# Mutating a nanobody against plasmid replication protein RepB

Target, bacterial plasmid replication protein RepB: MRLKMLKELFSAGVLRGATVIPSGNDQSAWKLMVHKLSGESVAVTVAAKPEDKIYIRLNAALMDAHRLGFRDVAVQLPEEFEREDSQRTGPLR

Starting nanobody, numbered sequentially along the chain: QVQLQESGGGLVQAGGSLRLSCAVSGITVSGNDMYWYRQAPGKQRELVAIILSDGFTGYADSAKGRFTISRDNTKNTVYLQMDNLKPEDTAVYYCNANSGGRSYWGQGTQVTVSS

Predicted structure:
Amino acid sequence: MRLKMLKELFSAGVLRGATVIPSGNDQSAWKLMVHKLSGESVAVTVAAKPEDKIYIRLNAALMDAHRLGFRDVAVQLPEEFEREDSQRTGPLR
Amino acid sequence: QVQLQESGGGLVQAGGSLRLSCAVSGITVSGNDMYWYRQAPGKQRELVAIILSDGFTGYADSAKGRFTISRDNTKNTVYLQMDNLKPEDTAVYYCNANSGGRSYWGQGTQVTVSS
Repeated sequence: MRLKMLKELFSAGVLRGATVIPSGNDQSAWKLMVHKLSGESVAVTVAAKPEDKIYIRLNAALMDAHRLGFRDVAVQLPEEFEREDSQRTGPLR
Repeated sequence: QVQLQESGGGLVQAGGSLRLSCAVSGITVSGNDMYWYRQAPGKQRELVAIILSDGFTGYADSAKGRFTISRDNTKNTVYLQMDNLKPEDTAVYYCNANSGGRSYWGQGTQVTVSS
């Protein structure tokens, strides 16, 4: 669901929360899930297309949640959660 | 095929009431979130009311306390009861559903509130 529509739903009082989750098994990308009062959850999408919006930075997902109106956001961390530069290859010993 | 058809619009005096209907086919109103939007001349289309698939309702600030969204699952129809109407409620009112990643719209019904 695109951000413009989610802003409308937030203002109408039918959303209860948002959660940032890893996109698949890759810890370098995130999705923003929004929870309706009905119990249904939907991903933020790219414009009007059914494609989920993929955030390369956690902060980008949090900024979109803030723009929607959320101030409390859950973050589901992946088991392997490393800094961007942790993939450096050095001499084996 | 998904079709939404609004009816019940018309001319009404300020302080009056109207009930809009949205007849839906191709999807169930109980299986989808259903929306009422409106668009006044020279303005952007704005959300008026929503009924979630499980029956929770939400309203824009401009509609709270005056408008009531409801549905009849056996008739597969959504309603918007509009009470205490004001000239600023003059607009084309649209029924909307979003299902399967697609957005479906009716043709709209004109509501005109005279002062």

All structures and binding effects described here are predicted by computer rather than measured in the laboratory.

## S53Q/N98Y

With S53Q in CDR2 and N98Y in CDR3, predicted affinity rises over the starting nanobody. Asn98 rested against the target's Met5, while the larger Tyr98 reaches Met1 as well. An aromatic ring suits flexible, nonpolar methionine side chains. Ser53 only grazed the target's Ser38, and Gln53 holds no stable contact. Tyrosine is thus the more plausible contributor, although the mutations are not tested separately. This candidate becomes the parent sequence.

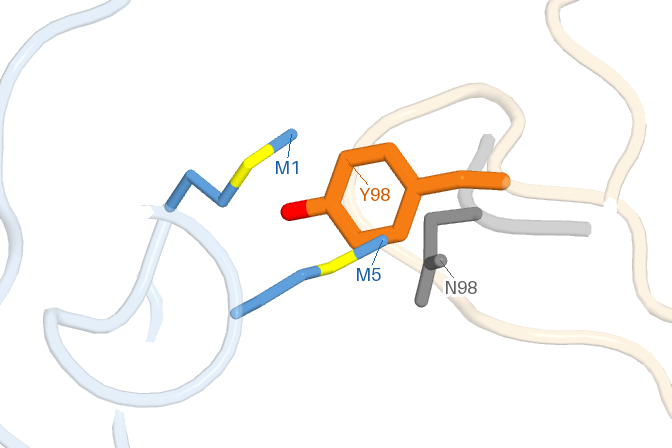
N98Y beside the target's Met1 and Met5, with the old side chain in gray, the new one in orange and target residues in blue. Here and below, any dashes link polar atoms that lie close in one sampled model; the text follows the consensus of the predictions, so the two can differ.

## T57L/G58R

The CDR2 pair T57L/G58R has a strongly negative predicted effect. In the parent sequence, Thr57 lies at the fringe of the target's Val14, and Gly58 brushes Ala12 and Val14. The candidate has no reliable modelled complex, so its contacts are unknown. A long, charged arginine may fit poorly where glycine sits beside nonpolar residues, but Leu57 could also be responsible. Neither mutation is kept.

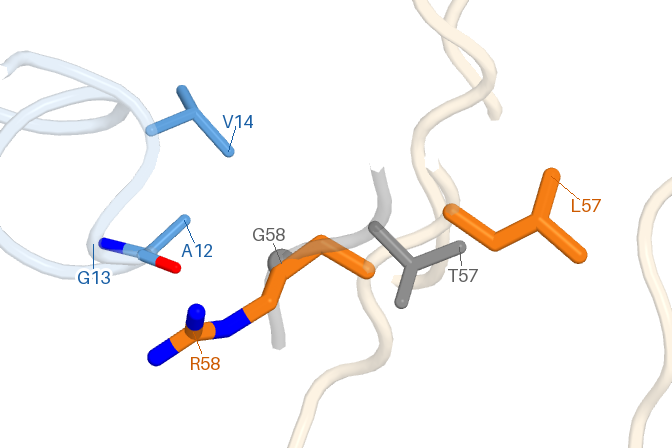
G58R and T57L with the target's Ala12, Gly13 and Val14.

## I50N/G58Q

Combining I50N and G58Q, both in CDR2, makes the nanobody far less likely to bind, by the model. Ile50 had nestled against the target's Leu9 and Val14, and no trustworthy placement emerges for the candidate. Asparagine would bring a polar amide to that hydrophobic patch, while glutamine adds bulk where Gly58 had no side chain. Either could explain the loss, and the parent sequence stays.

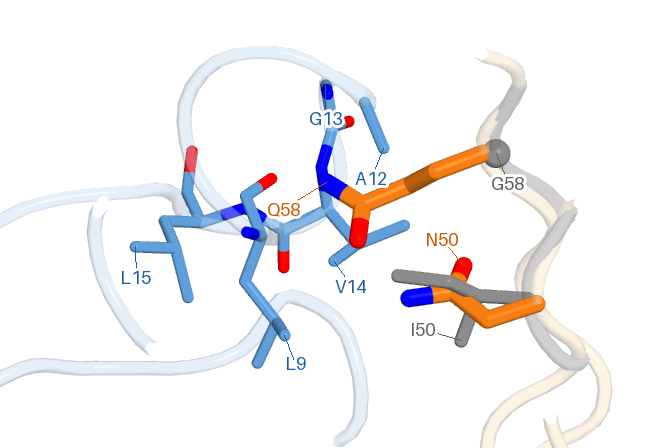
G58Q and I50N overlaid on the parent's pose, with the target's Leu9, Ala12, Gly13, Val14 and Leu15.

## D54N

D54N, in CDR2, outperforms the parent sequence in silico. Both aspartate and asparagine lie against the target's Ser38, so the contact partner does not explain the gain. Asparagine keeps nearly the same shape, but it drops the negative charge and can donate a hydrogen bond, which may suit this target loop better. The parent sequence now carries S53Q/D54N/N98Y.

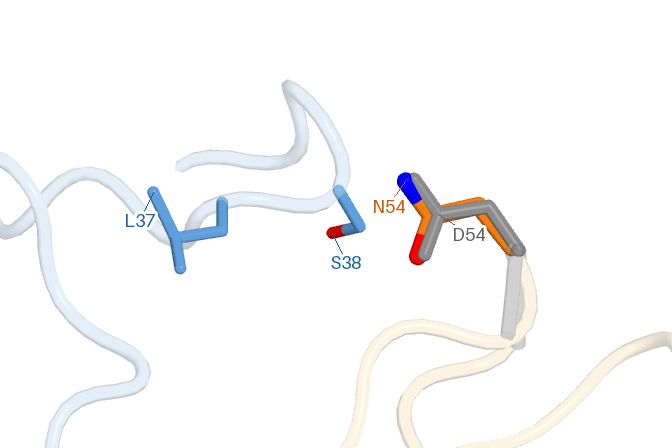
D54N next to the target's Leu37 and Ser38.

## N54Q

Predicted affinity falls with N54Q. Gln54 still meets the target's Ser38, and the nanobody's Phe56 gains a contact with that serine too, so an added contact need not mean a better design. Glutamine offers the same amide on a side chain one carbon longer, suggesting that reach matters here as well as chemistry. Asn54 is retained.

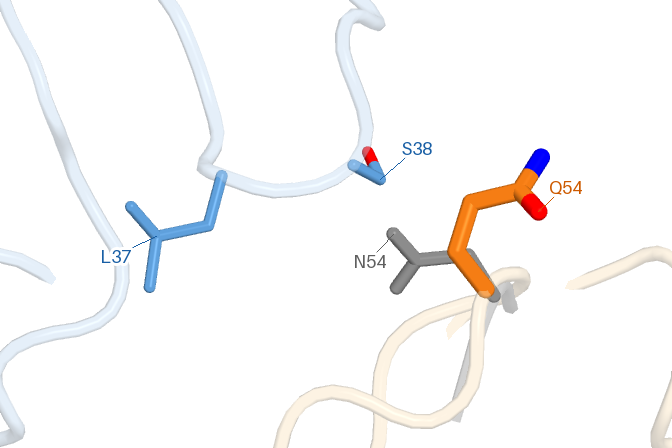
N54Q with Leu37 and Ser38 of the target.

## I50L

I50L leaves predicted affinity essentially unchanged. Ile50 touches the target's Leu9 and Val14, whereas Leu50 keeps only Val14. The two side chains are equal in size and similarly hydrophobic, which may be enough to make the different branching tolerable. With no gain, the parent sequence keeps isoleucine.

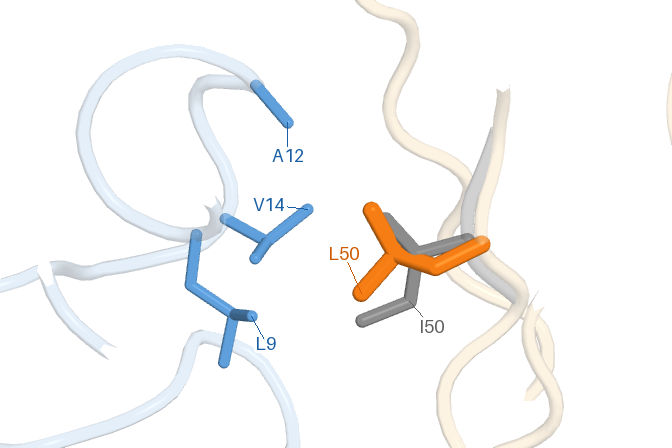
I50L near the target's Leu9, Ala12 and Val14.

## F56Y

For F56Y in CDR2, the predicted effect is neutral. Either ring leans on the target's Leu37, and the added hydroxyl finds no new partner. The aromatic surface that both residues share is probably what serves this leucine. Phe56 stays.

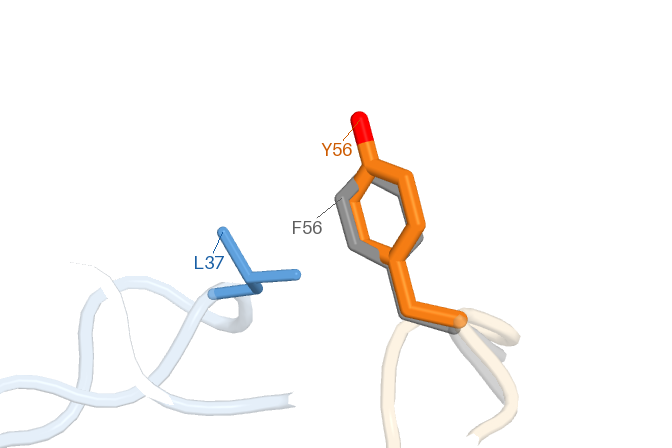
F56Y alongside the target's Leu37.

## N54D/G58A

Predicted affinity drops sharply with N54D/G58A. The contacts give no explanation: position 54 still lies against the target's Ser38, and Ala58 skims Ala12 and Val14 just as glycine did. Restoring aspartate undoes an earlier gain, but the size of the drop suggests that alanine adds a cost. Position 58 may have little room, or may need glycine's backbone freedom. The candidate is set aside.

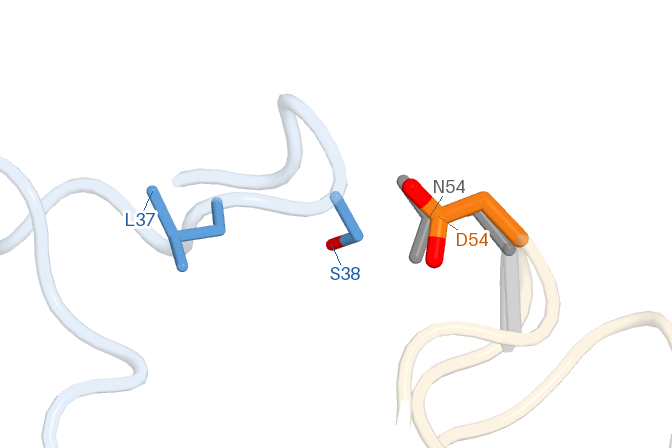
N54D beside Leu37 and Ser38 of the target.

## L52V

The CDR2 mutation L52V underperforms by a wide margin in silico. In the parent sequence, Leu52 spans the target's Val14, Lys36, Leu37 and Ser38; with valine, the model cannot settle on a binding arrangement. Valine is also hydrophobic, but it is shorter and branches closer to the backbone. This site seems to require a particular shape, and leucine is kept.

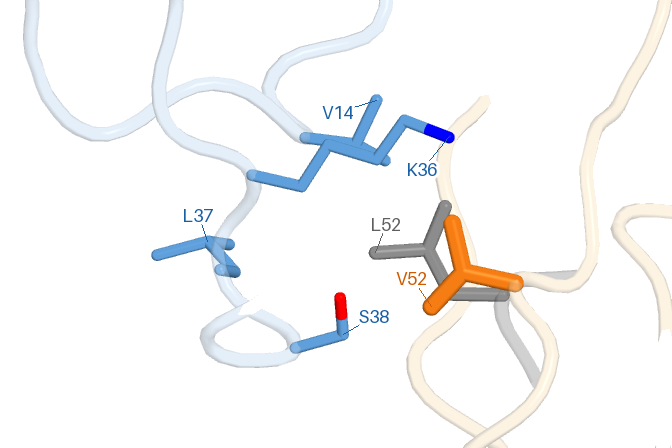
L52V among the target's Val14, Lys36, Leu37 and Ser38.

## Q53P/N54D

A candidate carrying Q53P/N54D is less likely to bind, by the model. Gln53 lightly touched the target's Ser38 and Glu40, while Pro53 has no lasting partner. Asp54 remains against Ser38 and the nanobody's Phe56 picks up that serine, but its Leu52 loses the target's Val14 and Leu37. Proline restricts the backbone and may shift CDR2, though the return to aspartate could account for the decline by itself. The parent sequence is unchanged.

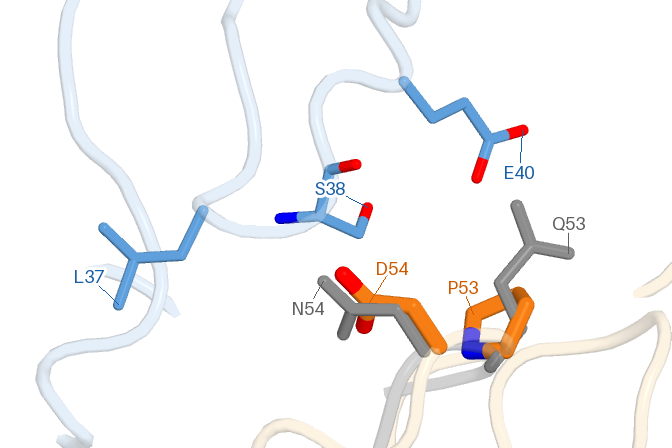
N54D and Q53P with the target's Leu37, Ser38 and Glu40.

## D33Y/Y98F

Pairing D33Y in CDR1 with Y98F in CDR3 gives a large negative predicted effect. Asp33 had formed a salt bridge with the target's Lys36, despite lying near the like-charged Glu40, and Tyr98 had covered Met1 and Met5. The candidate yields no dependable complex. Phenylalanine preserves the ring at position 98, whereas tyrosine at 33 removes the charge and adds bulk. That makes D33Y the likelier cause, without proving it. Both mutations are dropped.

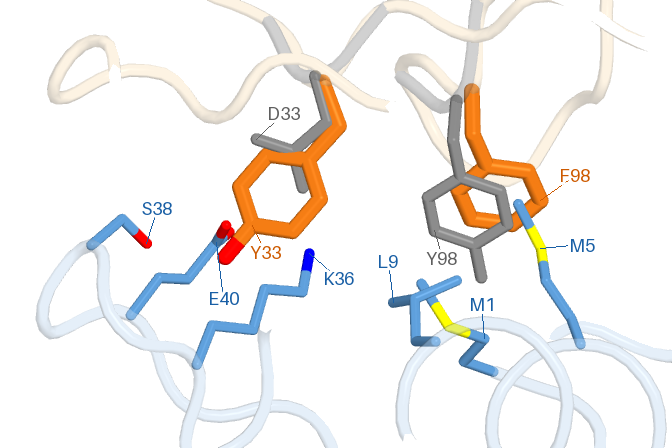
D33Y and Y98F superimposed on the parent's pose, with the target's Met1, Met5, Leu9, Lys36, Ser38 and Glu40.

## D33Y/Y35F

With D33Y/Y35F, both in CDR1, predicted affinity falls steeply. The parent's Asp33 pairs with the target's Lys36, and its Tyr35 sits against Met5 and Leu9. Once again, the model finds no convincing placement. Both candidates containing D33Y fare very poorly, which points toward the lost salt bridge or the added bulk. Each also removes a tyrosine hydroxyl, however, so those changes cannot be assumed harmless. Asp33 and Tyr35 remain.

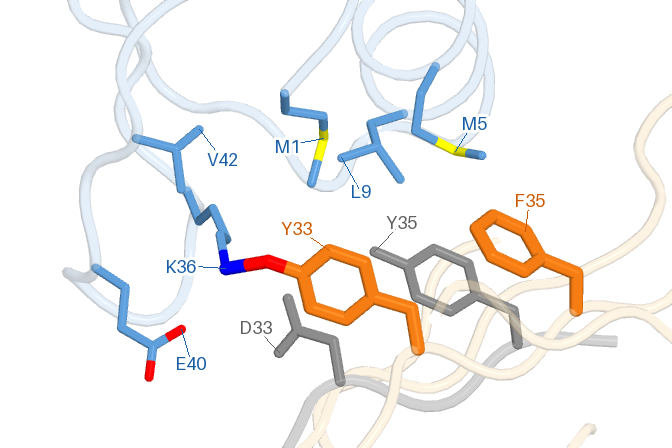
D33Y and Y35F near the target's Met1, Met5, Leu9, Lys36, Glu40 and Val42.

## N54D/S103A

N54D/S103A makes binding much less likely, by the model. Asp54 keeps the contact with the target's Ser38. In CDR3, Ser103 had just reached the target's Met5, and Ala103 makes no consistent contact. Such small differences do not explain so large a decline. Giving up Asn54 probably contributes, and the serine hydroxyl might help hold CDR3 in shape. Neither mutation is carried forward.

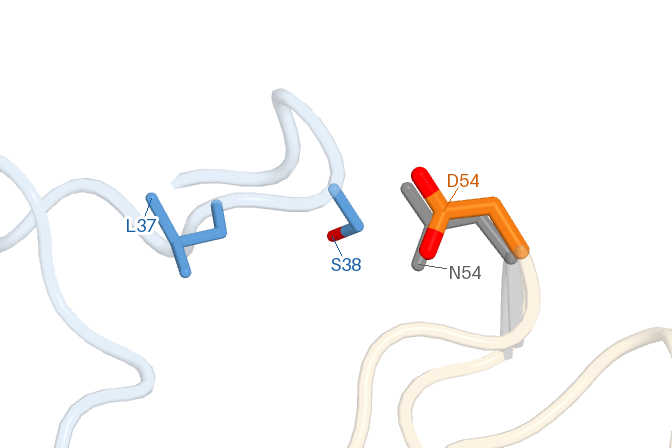
N54D shown with the target's Leu37 and Ser38.

## L52H/S103Q

In silico, L52H/S103Q heavily underperforms the parent sequence. No credible complex is modelled, so neither Leu52's contacts with the target's Val14, Lys36, Leu37 and Ser38 nor Ser103's faint touch on Met5 can be followed into the candidate. Histidine puts a flat, polar ring in place of a branched hydrocarbon. The result with valine makes position 52 the main suspect, though Gln103 may share the blame. The parent sequence stands.

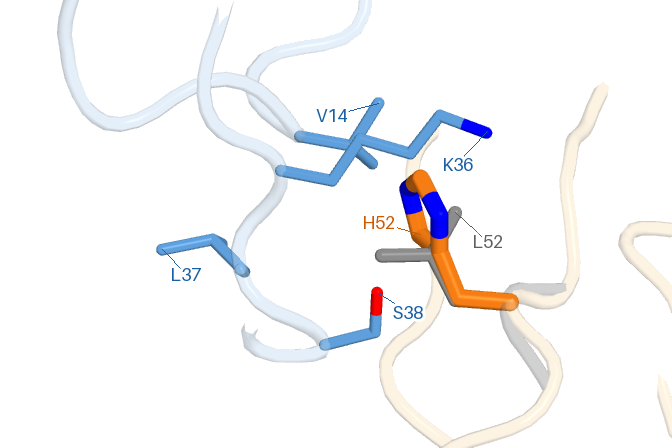
L52H laid onto the parent's pose, with the target's Val14, Lys36, Leu37 and Ser38.

## L52Y

On its own, L52Y has a strongly negative predicted effect. Where leucine fitted between the target's Val14 and the stretch from Lys36 to Ser38, tyrosine leaves the model without a reliable arrangement. Smaller, polar and larger replacements have all accompanied major losses, suggesting a site closely matched to leucine's size and shape. Leu52 is retained.

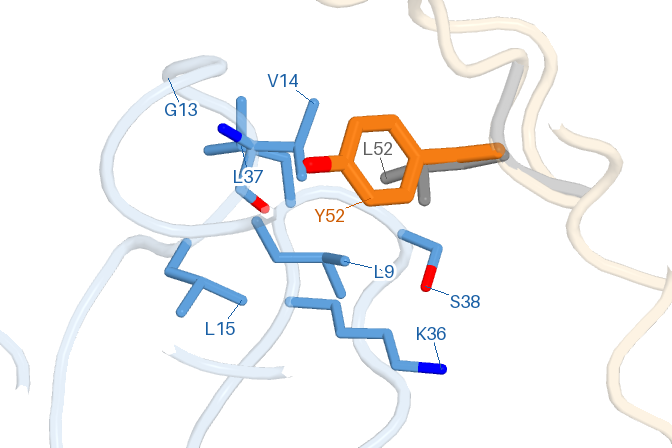
L52Y overlaid on the parent's pose, with the target's Leu9, Gly13, Val14, Leu15, Lys36, Leu37 and Ser38.

## Q53S/N96F

Q53S/N96F raises predicted affinity. In CDR3, Asn96 only grazed the target's Met5, whereas Phe96 presses against it, although the nanobody's Tyr35 loses contact with the target's Leu9. Position 53 returns to its original serine, giving up a slight touch on the target's Glu40 and keeping one on Ser38. Another aromatic ring on the methionine is the likely source of the gain, but the two mutations are not separated. Both are kept.

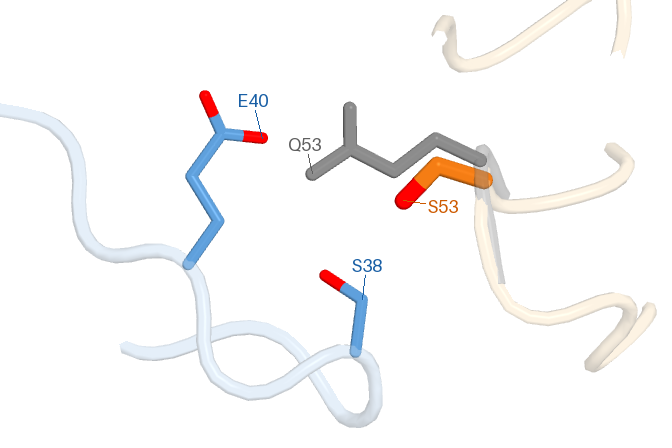
Q53S beside the target's Ser38 and Glu40.

## The resulting nanobody

That last candidate is the best overall. It differs from the starting nanobody by D54N/N96F/N98Y and outperforms it greatly in silico, with a confidently modelled interface.

Final sequence: QVQLQESGGGLVQAGGSLRLSCAVSGITVSGNDMYWYRQAPGKQRELVAIILSNGFTGYADSAKGRFTISRDNTKNTVYLQMDNLKPEDTAVYYCFAYSGGRSYWGQGTQVTVSS

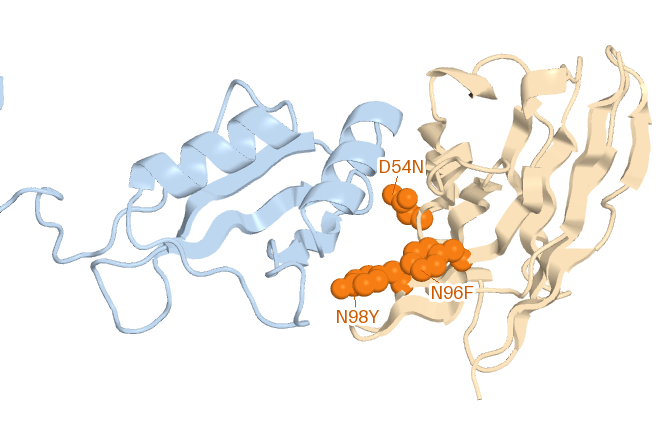
The whole final complex, with the target in pale blue, the nanobody in pale orange and the side chains that differ from the start as orange spheres.

## What RepB wants from a binder

The predictions favor aromatic side chains around the target's methionines. The nanobody's Tyr35, Phe96 and Tyr98 all meet Met5, and Tyr98 extends to Met1. Nearby, framework residues Tyr37 and Leu47 lie against the target's Glu8, with Tyr37 also forming a hydrogen bond; neither position was varied.

In CDR2, the model prefers closely fitting hydrophobic residues. Position 50 accepts isoleucine or leucine against the target's Val14, and position 56 accepts phenylalanine or tyrosine against Leu37. Position 52, which contacts Val14, Leu37 and Ser38, favors leucine over every replacement tried.

The favored polar contacts are similarly specific. Asp33 supplies a negative charge for the target's Lys36. Asn54 lies against Ser38 and, in the final model, hydrogen-bonds to the backbone of Leu37, which may explain why a short, neutral amide does best there. The nanobody's Tyr59 adds a hydrogen bond between its own backbone and that of the target's Ala12.

The predictions argue against replacing Leu52, and against aspartate or glutamine at position 54. With less certainty, because these mutations came only in pairs, they also disfavor tyrosine at 33, asparagine at 50, changing Ser103, and adding a side chain at position 58.